Side-chain recognition between a nanobody and molybdopterin synthase

Target, the molybdopterin synthase catalytic subunit from Alphaproteobacteria: MDEMAHIRVQKAPFDVAQELAALQKKGADIGALVSFTGLVREFDNDRRITKLTLEHYPAMTERQLHAIAAEAETRFSLVHCQVIHRFGPLHPGDPIVLVITAARHRKAAFEGAEFLMDWLKTKAPFWKKEESSNGSQWVAAQESDDLAAQKWTAPTVKPNGH

Starting nanobody: QVQLQESGGGLVQPGGSLRLSCAASGFTFSSYSMSWVRQAPGEGREWVSDIFVGFGIKFYADSVKGRFTIARDNVKNTLYLLMDSLKSDDTAVYYCARIDIGGAKGPEESFHWGQGTQVTVSS

Predicted starting complex, target first:
């Protein structure tokens, strides 16, 4: 019943404690919960950011978040997960994203959360516009985030060096 | 100059199979997520499948899940759509698309389309 509701894409802020409490009720087999909250930072590459606007195509966002959440649940044998991602105008200090993973044991919960966040920072279908004293610009994912995300690809399947 | 050229469409009977190809040039193919989108006569474009760079994760519309398979060959710079168990509802022009997710041009300038290939499933 609740599996299809575990992805939300919204302008409104979210309540971390409320979401954690809701997941605790999801199953007897939960031995670990991990939560991560991403926040808007005030400085990016020495620029002081006054506003961050996230845009997306709703149908694309919904399908891709559902698919990556389902992948995380299968890949790490999670009991459940919750992903809430905001869009629209945000300011420094505002929460952007909440990821909660629930698993039987802590390793799966940690790895699932890291997997989801690495995907969200590099591949999630959001366009980010930063405003600063120097004007506004669309920004791309950082190289360090791309390197972190590479560990989740399946390199042993490709290529065969023969 | 992003170039995408679809091929492999044609006429097929219900229950049949086709393999669509999309030859890509003018960009580093392995660095981009790619999509298949289709347009039936008199209708808007309908998303069919994505293949996402980085994690190798594939996404499918519910209407094609279990019947269609998206694949990419980064050596040949080619995207594929393997279509099995075709139905009359699958009749459409199929487009390959590159989507510049999170790119510095903003969302409205982030779609690049091929010319399309016709698939006709006829009883």
């Amino acid at each position: 019943m609740d599996e299809m509701a575990h992805i939300r894409v919204q302008k409104a802020p979210f309540d971390v404690a409320q979401e954690l409490a809701a997941l605790q009720k999801k199953g007897a087999d939960i031995g670990a919960l991990v939560s991560f909250t991403g926040l808007v930072r005030e400085f990016d590459n020495d620029r002081r950011i006054t506003k961050l606007t996230l845009e997306h195509y709703p149908a694309m966002t919904e399908r891709q978040l559902h698919a990556i959440a389902a992948e995380a649940e299968t890949r790490f044998s999670l009991v459940h997960c919750q992903v809430i991602h905001r869009f629209g105008p945000l300011h420094p200090g505002d929460p952007i994203v909440l990821v909660i993973t629930a698993a039987r044991h802590r390793k799966a919960a940690f790895e699932g959360a890291e997997f989801l966040m690495d995907w969200l920072k590099t591949k999630a279908p959001f366009w980010k516009k930063e405003e600063s004293s120097n004007g506004s610009q669309w920004v791309a994912a950082q190289e360090s985030d791309d390197l972190a995300a590479q560990k989740w690809t399946a390199p042993t399947v490709k290529p065969n060096g023969h | 100059q992003v170039q995408l050229q679809e091929s492999g469409g044609g006429l097929v009977q219900p229950g049949g199979s086709l393999r669509l190809s999309c030859a890509a040039s003018g960009f580093t193919f392995s660095s981009y997520s790619m999509s298949w989108v289709r347009q039936a006569p008199g209708e808007g474009r309908e998303w069919v499948s994505d293949i996402f760079v980085g994690f190798g994760i594939k996404f499918y519309a519910d209407s094609v899940k279990g019947r269609f398979t998206i694949a990419r060959d980064n050596v040949k710079n080619t995207l594929y759509l393997l279509m099995d168990s075709l139905k009359s509802d699958d009749t459409a022009v199929y487009y390959c698309a590159r989507i510049d997710i999170g790119g510095a041009k903003g969302p409205e300038e982030s779609f690049h389309w091929g010319q399309g290939t016709q698939v006709t499933v006829s009883s």

The site combined a helical face of the target with neighbouring loops and strands. On the helical face, the binder's CDR2 placed Phe55 among target Phe115, Asp118, Trp119, Lys123, Ala149 and Trp152. Binder Phe52, Ile57 and Phe59 lay nearby, and binder Asp50 formed a salt bridge with target Arg63. CDR3 covered target Tyr57 and the stretch from Ala124 to Trp127. Residues are numbered sequentially along each chain, not by an antibody scheme.

All structures and binding effects were computed, and none was measured. Each round edited the best design so far and was compared with it.

1. G102I was predicted to be deleterious. Gly102, in the binder's CDR3, had only grazed target Phe126, Trp127, Val139 and Ala140, and the isoleucine variant could not be placed reliably on the target. A side chain branched close to the backbone may have crowded the loop or restricted its shape. Glycine was retained.

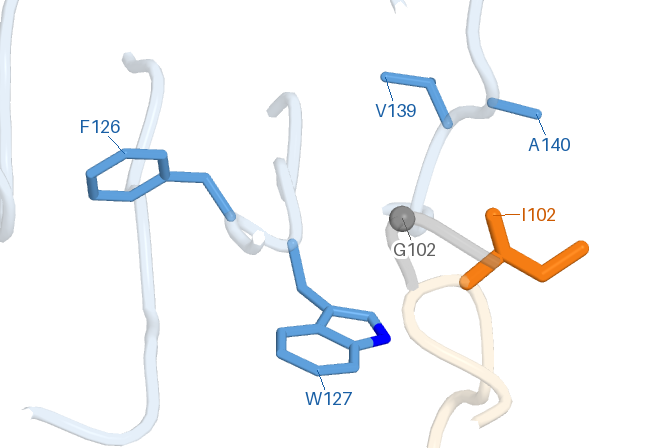
G102I laid onto the earlier design's pose, with the old residue in gray, the new side chain in orange and target Phe126, Trp127, Val139 and Ala140 in blue. Only one of the repeated predictions is pictured each time, with dashes for its possible hydrogen bonds; the text counts only contacts that most of the models share.

2. V53S was expected to enhance affinity. The CDR2 valine had made only marginal contact with target Lys123, whereas serine formed a hydrogen bond to it. A small hydroxyl group evidently suited this polar neighbour better than a hydrocarbon did. The edit was carried forward.

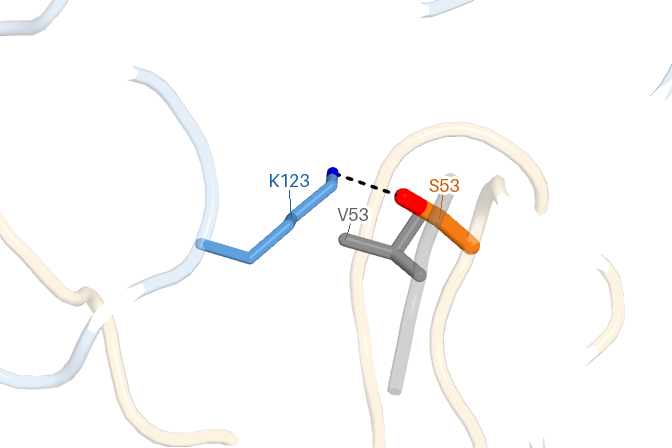
V53S beside target Lys123.

3. With S53M, S110I and F111K, predicted binding was far weaker. No dependable pose emerged. The edits removed the hydroxyls of binder Ser53 and Ser110, which had hydrogen-bonded to target Lys123 and Trp127 respectively, and put a charge where binder Phe111 had rested on target Tyr57 and Met60. Any of these changes could have contributed, and none was kept.

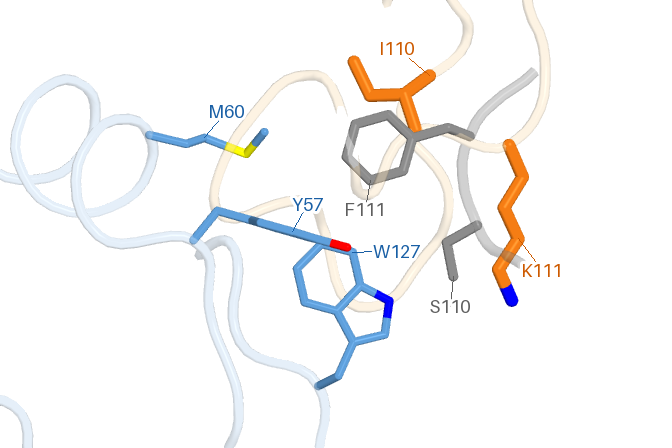
F111K and S110I laid onto the earlier design's pose, near target Tyr57, Met60 and Trp127.

4. The combination F52E, G54D and S110M was inferior by the score. Binder Glu52 hydrogen-bonded to target Trp119 but gave up the phenyl ring's packing on Gln64 and Lys123, while binder Asp54 gained a salt bridge to that lysine. Binder Met110 lay against target Tyr57 and Trp127 without serine's hydrogen bond, and binder Ile99 and Pro107 each lost some packing. The new interactions apparently did not repay these losses, and the set was discarded.

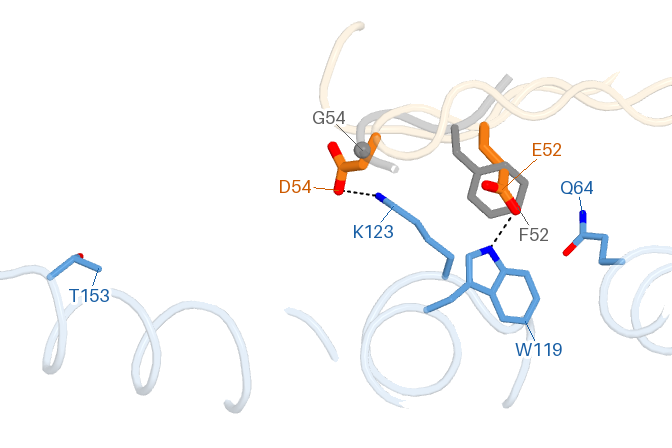
F52E and G54D with target Gln64, Trp119, Lys123 and Thr153.

5. G56H, G102M and K105M together were expected to reduce affinity. Binder His56 reached target Thr153 and Ala154, where glycine had had no steady partner. The backbone hydrogen bond of binder residue 102 moved from target Ala140 to Ala141, and binder residue 105 stayed peripheral. Meanwhile, binder Ile101 came away from target Ala124 and Pro125, so contacts at the rim may have been gained at the expense of more central ones. The edits were dropped.

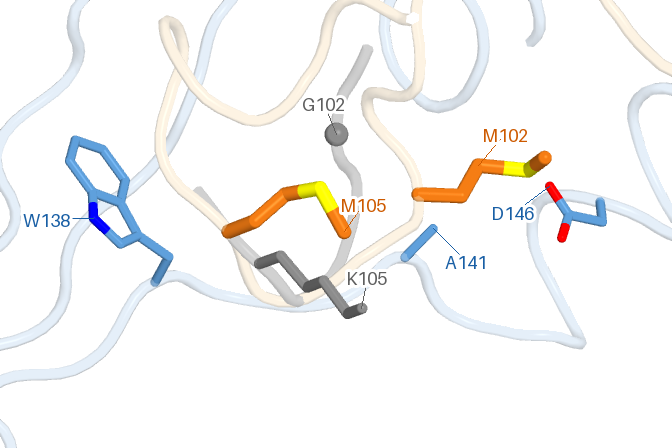
G102M and K105M near target Trp138, Ala141 and Asp146, with the old binder laid onto the new pose.

6. D50T was predicted to be strongly deleterious. Asp50, in the binder's CDR2, had hydrogen-bonded to target Gln64, and the threonine variant yielded no trustworthy complex. This round could not distinguish the loss of that bond from a poor fit of the branched threonine. Aspartate stayed.

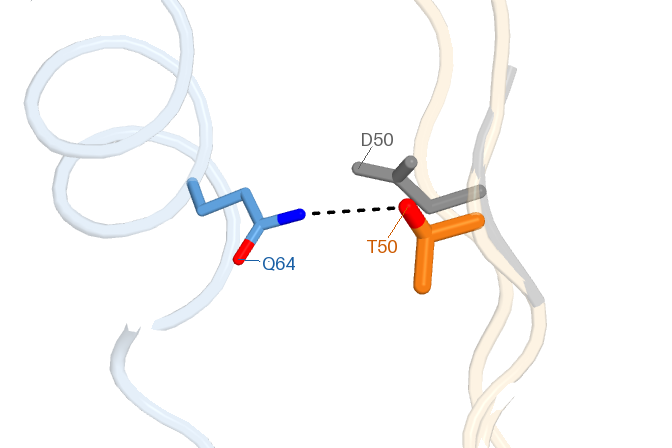
D50T beside target Gln64.

7. F52W with F55Y made predicted binding much weaker. Binder Phe52 had lain against target Gln64, Trp119 and Lys123, and binder Phe55 had occupied the largely hydrophobic pocket around target Phe115, Trp119 and Trp152. Although both replacements were aromatic, the variant had no reliable pose. The larger indole or the added hydroxyl may have been hard to accommodate, and neither was adopted.

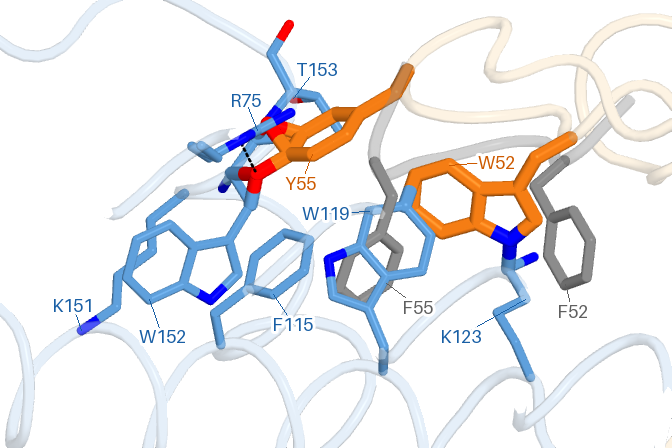
F55Y and F52W among target residues including Arg75, Phe115, Trp119, Lys123 and Trp152.

8. A variant carrying F55N, F59M and I101F was far inferior by the score. It took the binder's aromatic ring out of that pocket, replaced another lying on target Gln64 and Ala67, and added bulk against target Ala124, Pro125 and Trp127. Its binding geometry was uncertain. Emptying the pocket was a plausible cause, though the edits were not separated, and all were rejected.

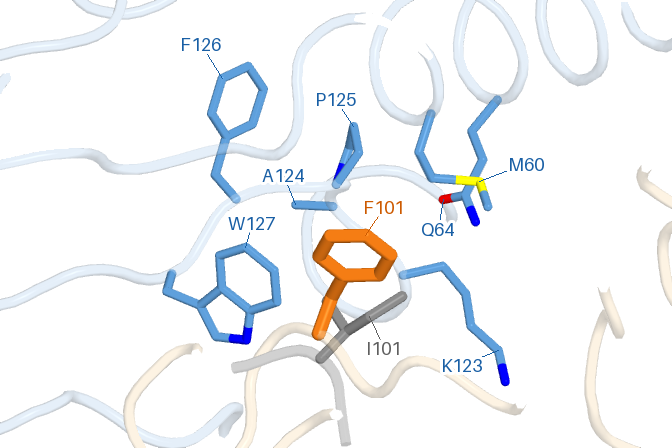
I101F with target Met60, Gln64 and the stretch from Lys123 to Trp127.

9. F52N, G102N and F111I were jointly predicted to be beneficial. Binder Asn52 lost the packing on target Gln64 but stayed against Trp119 and Lys123 and hydrogen-bonded to the tryptophan. Binder Asn102 bonded to the target backbone at Lys121 and Thr122, and its own backbone paired with target Ala141 in place of Ala140. Binder Ile111 kept contact with target Tyr57 but not Met60. Nearby, the CDR2 backbone gained hydrogen bonds to target Lys123 and Ala154 and lost one to Arg75. The richer polar network probably helped, although no single edit could be credited. All three were carried forward.

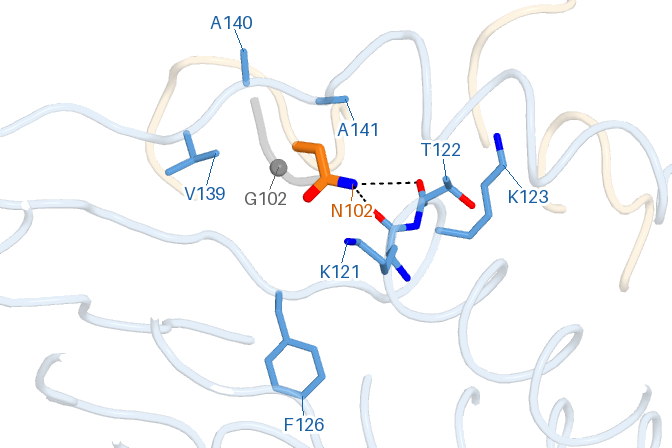
G102N with target Lys121 to Lys123, Phe126 and Val139 to Ala141.

10. Predicted binding was stronger after A104G. Binder Ala104 had merely brushed target Trp138, Val139 and Ala140, whereas glycine formed a main-chain hydrogen bond with Val139. Binder Asn102 also settled against target Ala140, although CDR2 lost some packing. Removing the methyl group may have let the loop approach more closely or bend more freely. The edit was kept.

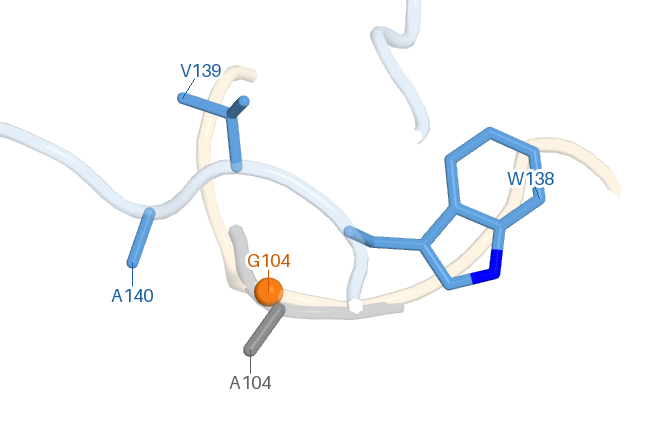
A104G beside target Trp138, Val139 and Ala140.

11. N52Y and F59S were expected to reduce affinity. Binder Tyr52 still touched target Trp119, but it hydrogen-bonded to Gln64 instead and no longer packed against Lys123. Binder Ser59 reached only target Arg63, where phenylalanine had also covered Gln64 and Ala67. Either change might have outweighed the contacts gained by binder Asp50 and Phe55. The best design so far was unchanged.

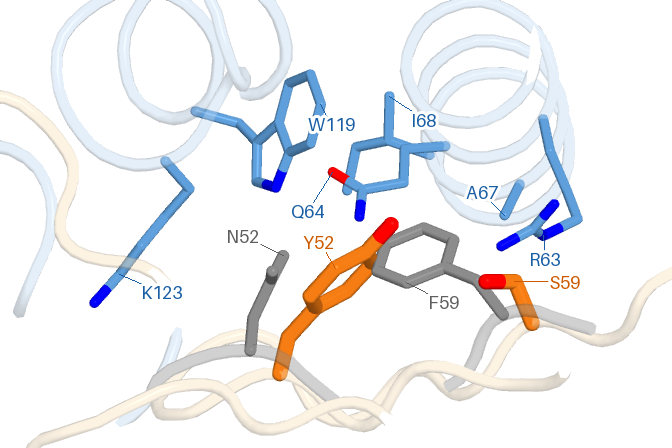
F59S and N52Y with target Arg63, Gln64, Ala67, Ile68, Trp119 and Lys123.

12. I111M was predicted to be neutral. The binder's methionine preserved isoleucine's contact with target Tyr57 and extended to Trp127. The extra packing brought no clear advantage, perhaps because a flexible side chain costs more to immobilize. Isoleucine remained.

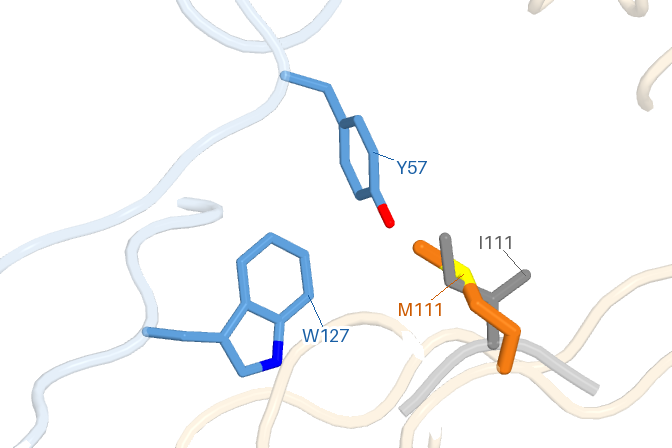
I111M with target Tyr57 and Trp127.

13. F55D was expected to reduce affinity greatly. Binder Phe55 had been surrounded by target Phe115, Trp119, Lys123, Ala149 and Trp152, but aspartate found no lasting partner. Binder Asn52 and Ser53 also lost their hydrogen bonds to target Trp119 and Lys123. A carboxylate is costly to bury among nonpolar groups, and the wider losses suggested that the phenyl ring anchored this part of CDR2. Phenylalanine was retained.

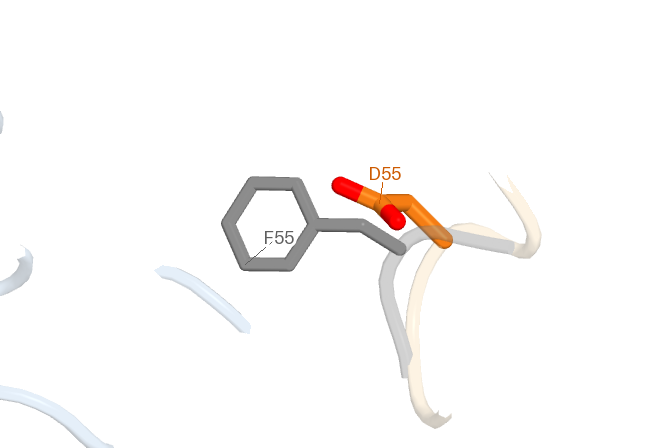
F55D with the old binder laid onto the new pose and no target residue close enough to be drawn.

14. F59N left predicted binding about the same. The binder's phenylalanine had spanned target Arg63, Gln64 and Ala67, while asparagine engaged only Arg63 but added a hydrogen bond to it. Neighbouring contacts shifted, and binder Asp50 lost its bond to target Gln64. Polar and nonpolar contacts seemed to trade evenly on this helix. The edit was not carried forward.

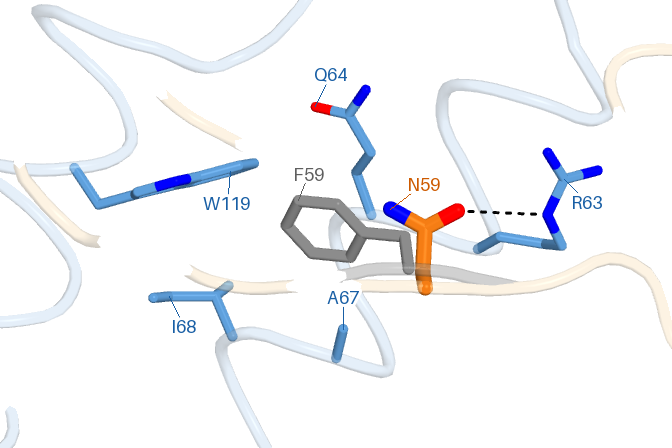
F59N with target Arg63, Gln64, Ala67, Ile68 and Trp119.

15. N102S was inferior by the score. The binder's serine kept the main-chain pairing with target Ala141 but lacked asparagine's hydrogen bond to the Lys121 backbone and its packing on Ala140. The bond between binder Gly104 and target Val139 also disappeared. The longer amide probably bridged two target segments that serine could not span, and asparagine stayed.

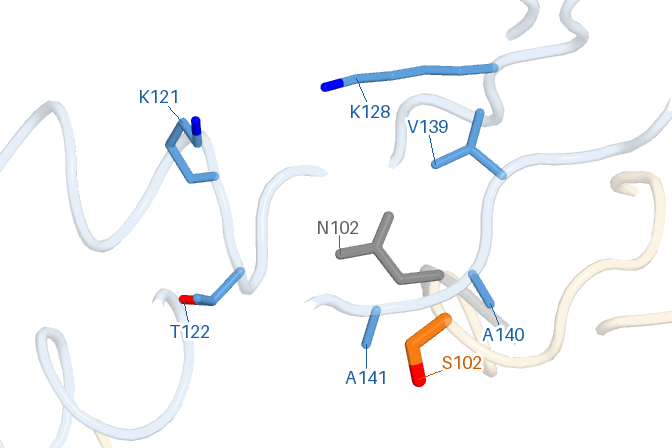
N102S with target Lys121, Thr122, Lys128 and Val139 to Ala141.

16. I99L had a neutral predicted effect. Both isomers at this CDR3 position lay against target Met60 and Trp127, suggesting that the patch accepted an aliphatic group of this size with either branching pattern. The best design so far kept isoleucine.

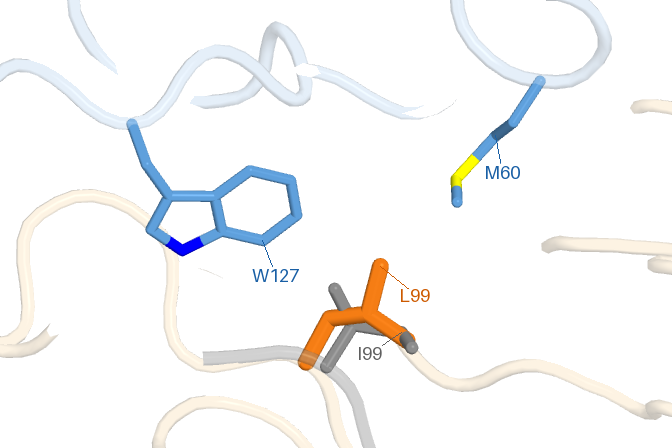
I99L beside target Met60 and Trp127.

17. D50G with I101V was expected to enhance affinity. Binder Gly50 gave up aspartate's salt bridge to target Arg63 and hydrogen bond to Gln64. Binder Val101 stayed against target Lys123, Ala124 and Pro125 but no longer reached Trp127. Elsewhere, binder Asn52 gained packing on target Trp119, and binder Ile57 on target Ala67. The contacts at the edited positions did not explain the gain, though smaller residues may have let the surfaces settle together. Both edits were kept.

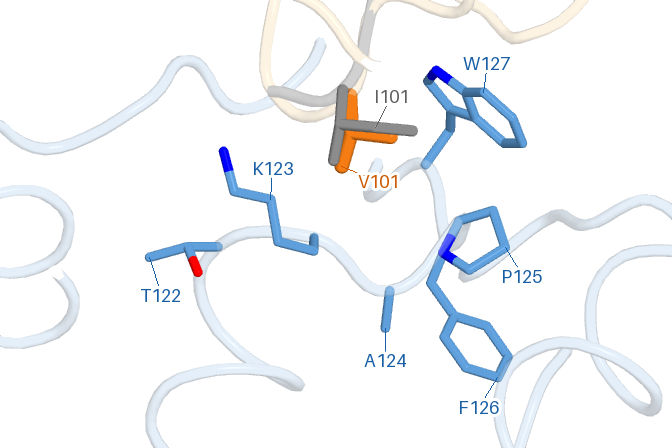
I101V against the target stretch from Thr122 to Trp127.

The design from round 17 was the best overall. It carried D50G, F52N, V53S, I101V, G102N, A104G and F111I, its interface was modelled with confidence, and its predicted binding was far stronger than that of the start.

Final nanobody: QVQLQESGGGLVQPGGSLRLSCAASGFTFSSYSMSWVRQAPGEGREWVSGINSGFGIKFYADSVKGRFTIARDNVKNTLYLLMDSLKSDDTAVYYCARIDVNGGKGPEESIHWGQGTQVTVSS

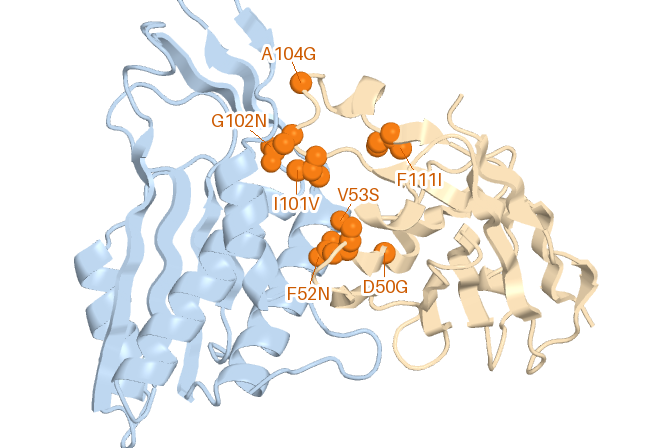
The whole final complex, with the target in pale blue, the binder in pale orange and the side chains that differ from the start as orange spheres.

On the target's helical face, the predictions favored phenylalanine at binder position 55, seated among target Phe115, Trp119, Lys123, Ala149 and Trp152. Aspartate there was strongly disfavored, as were combinations containing asparagine or tyrosine. Small polar residues suited the pocket's edge, with binder Ser53 bonding to target Lys123 and binder Asn52, introduced only alongside other edits, bonding to target Trp119. Binder position 59 accepted phenylalanine or asparagine. Position 50 did not need a charge, since glycine served in the company of Val101, but threonine fared badly in an earlier background.

In CDR3, the predictions favored asparagine at 102 and glycine at 104, which hydrogen-bonded to the target backbone at Lys121, Ala141 and Val139. Isoleucine and serine were disfavored at 102. Moderate aliphatic side chains at binder positions 99, 101 and 111 covered target Trp127, Pro125 and Tyr57, supported by binder Pro107 and by hydrogen bonds from binder Asp100 and Ser110 to the tryptophan. Both combinations that made position 110 hydrophobic were predicted to bind more weakly. Overall, the predictions favored an aromatic anchor flanked by compact hydrogen-bonding residues, and argued against adding bulk merely to touch more of the target.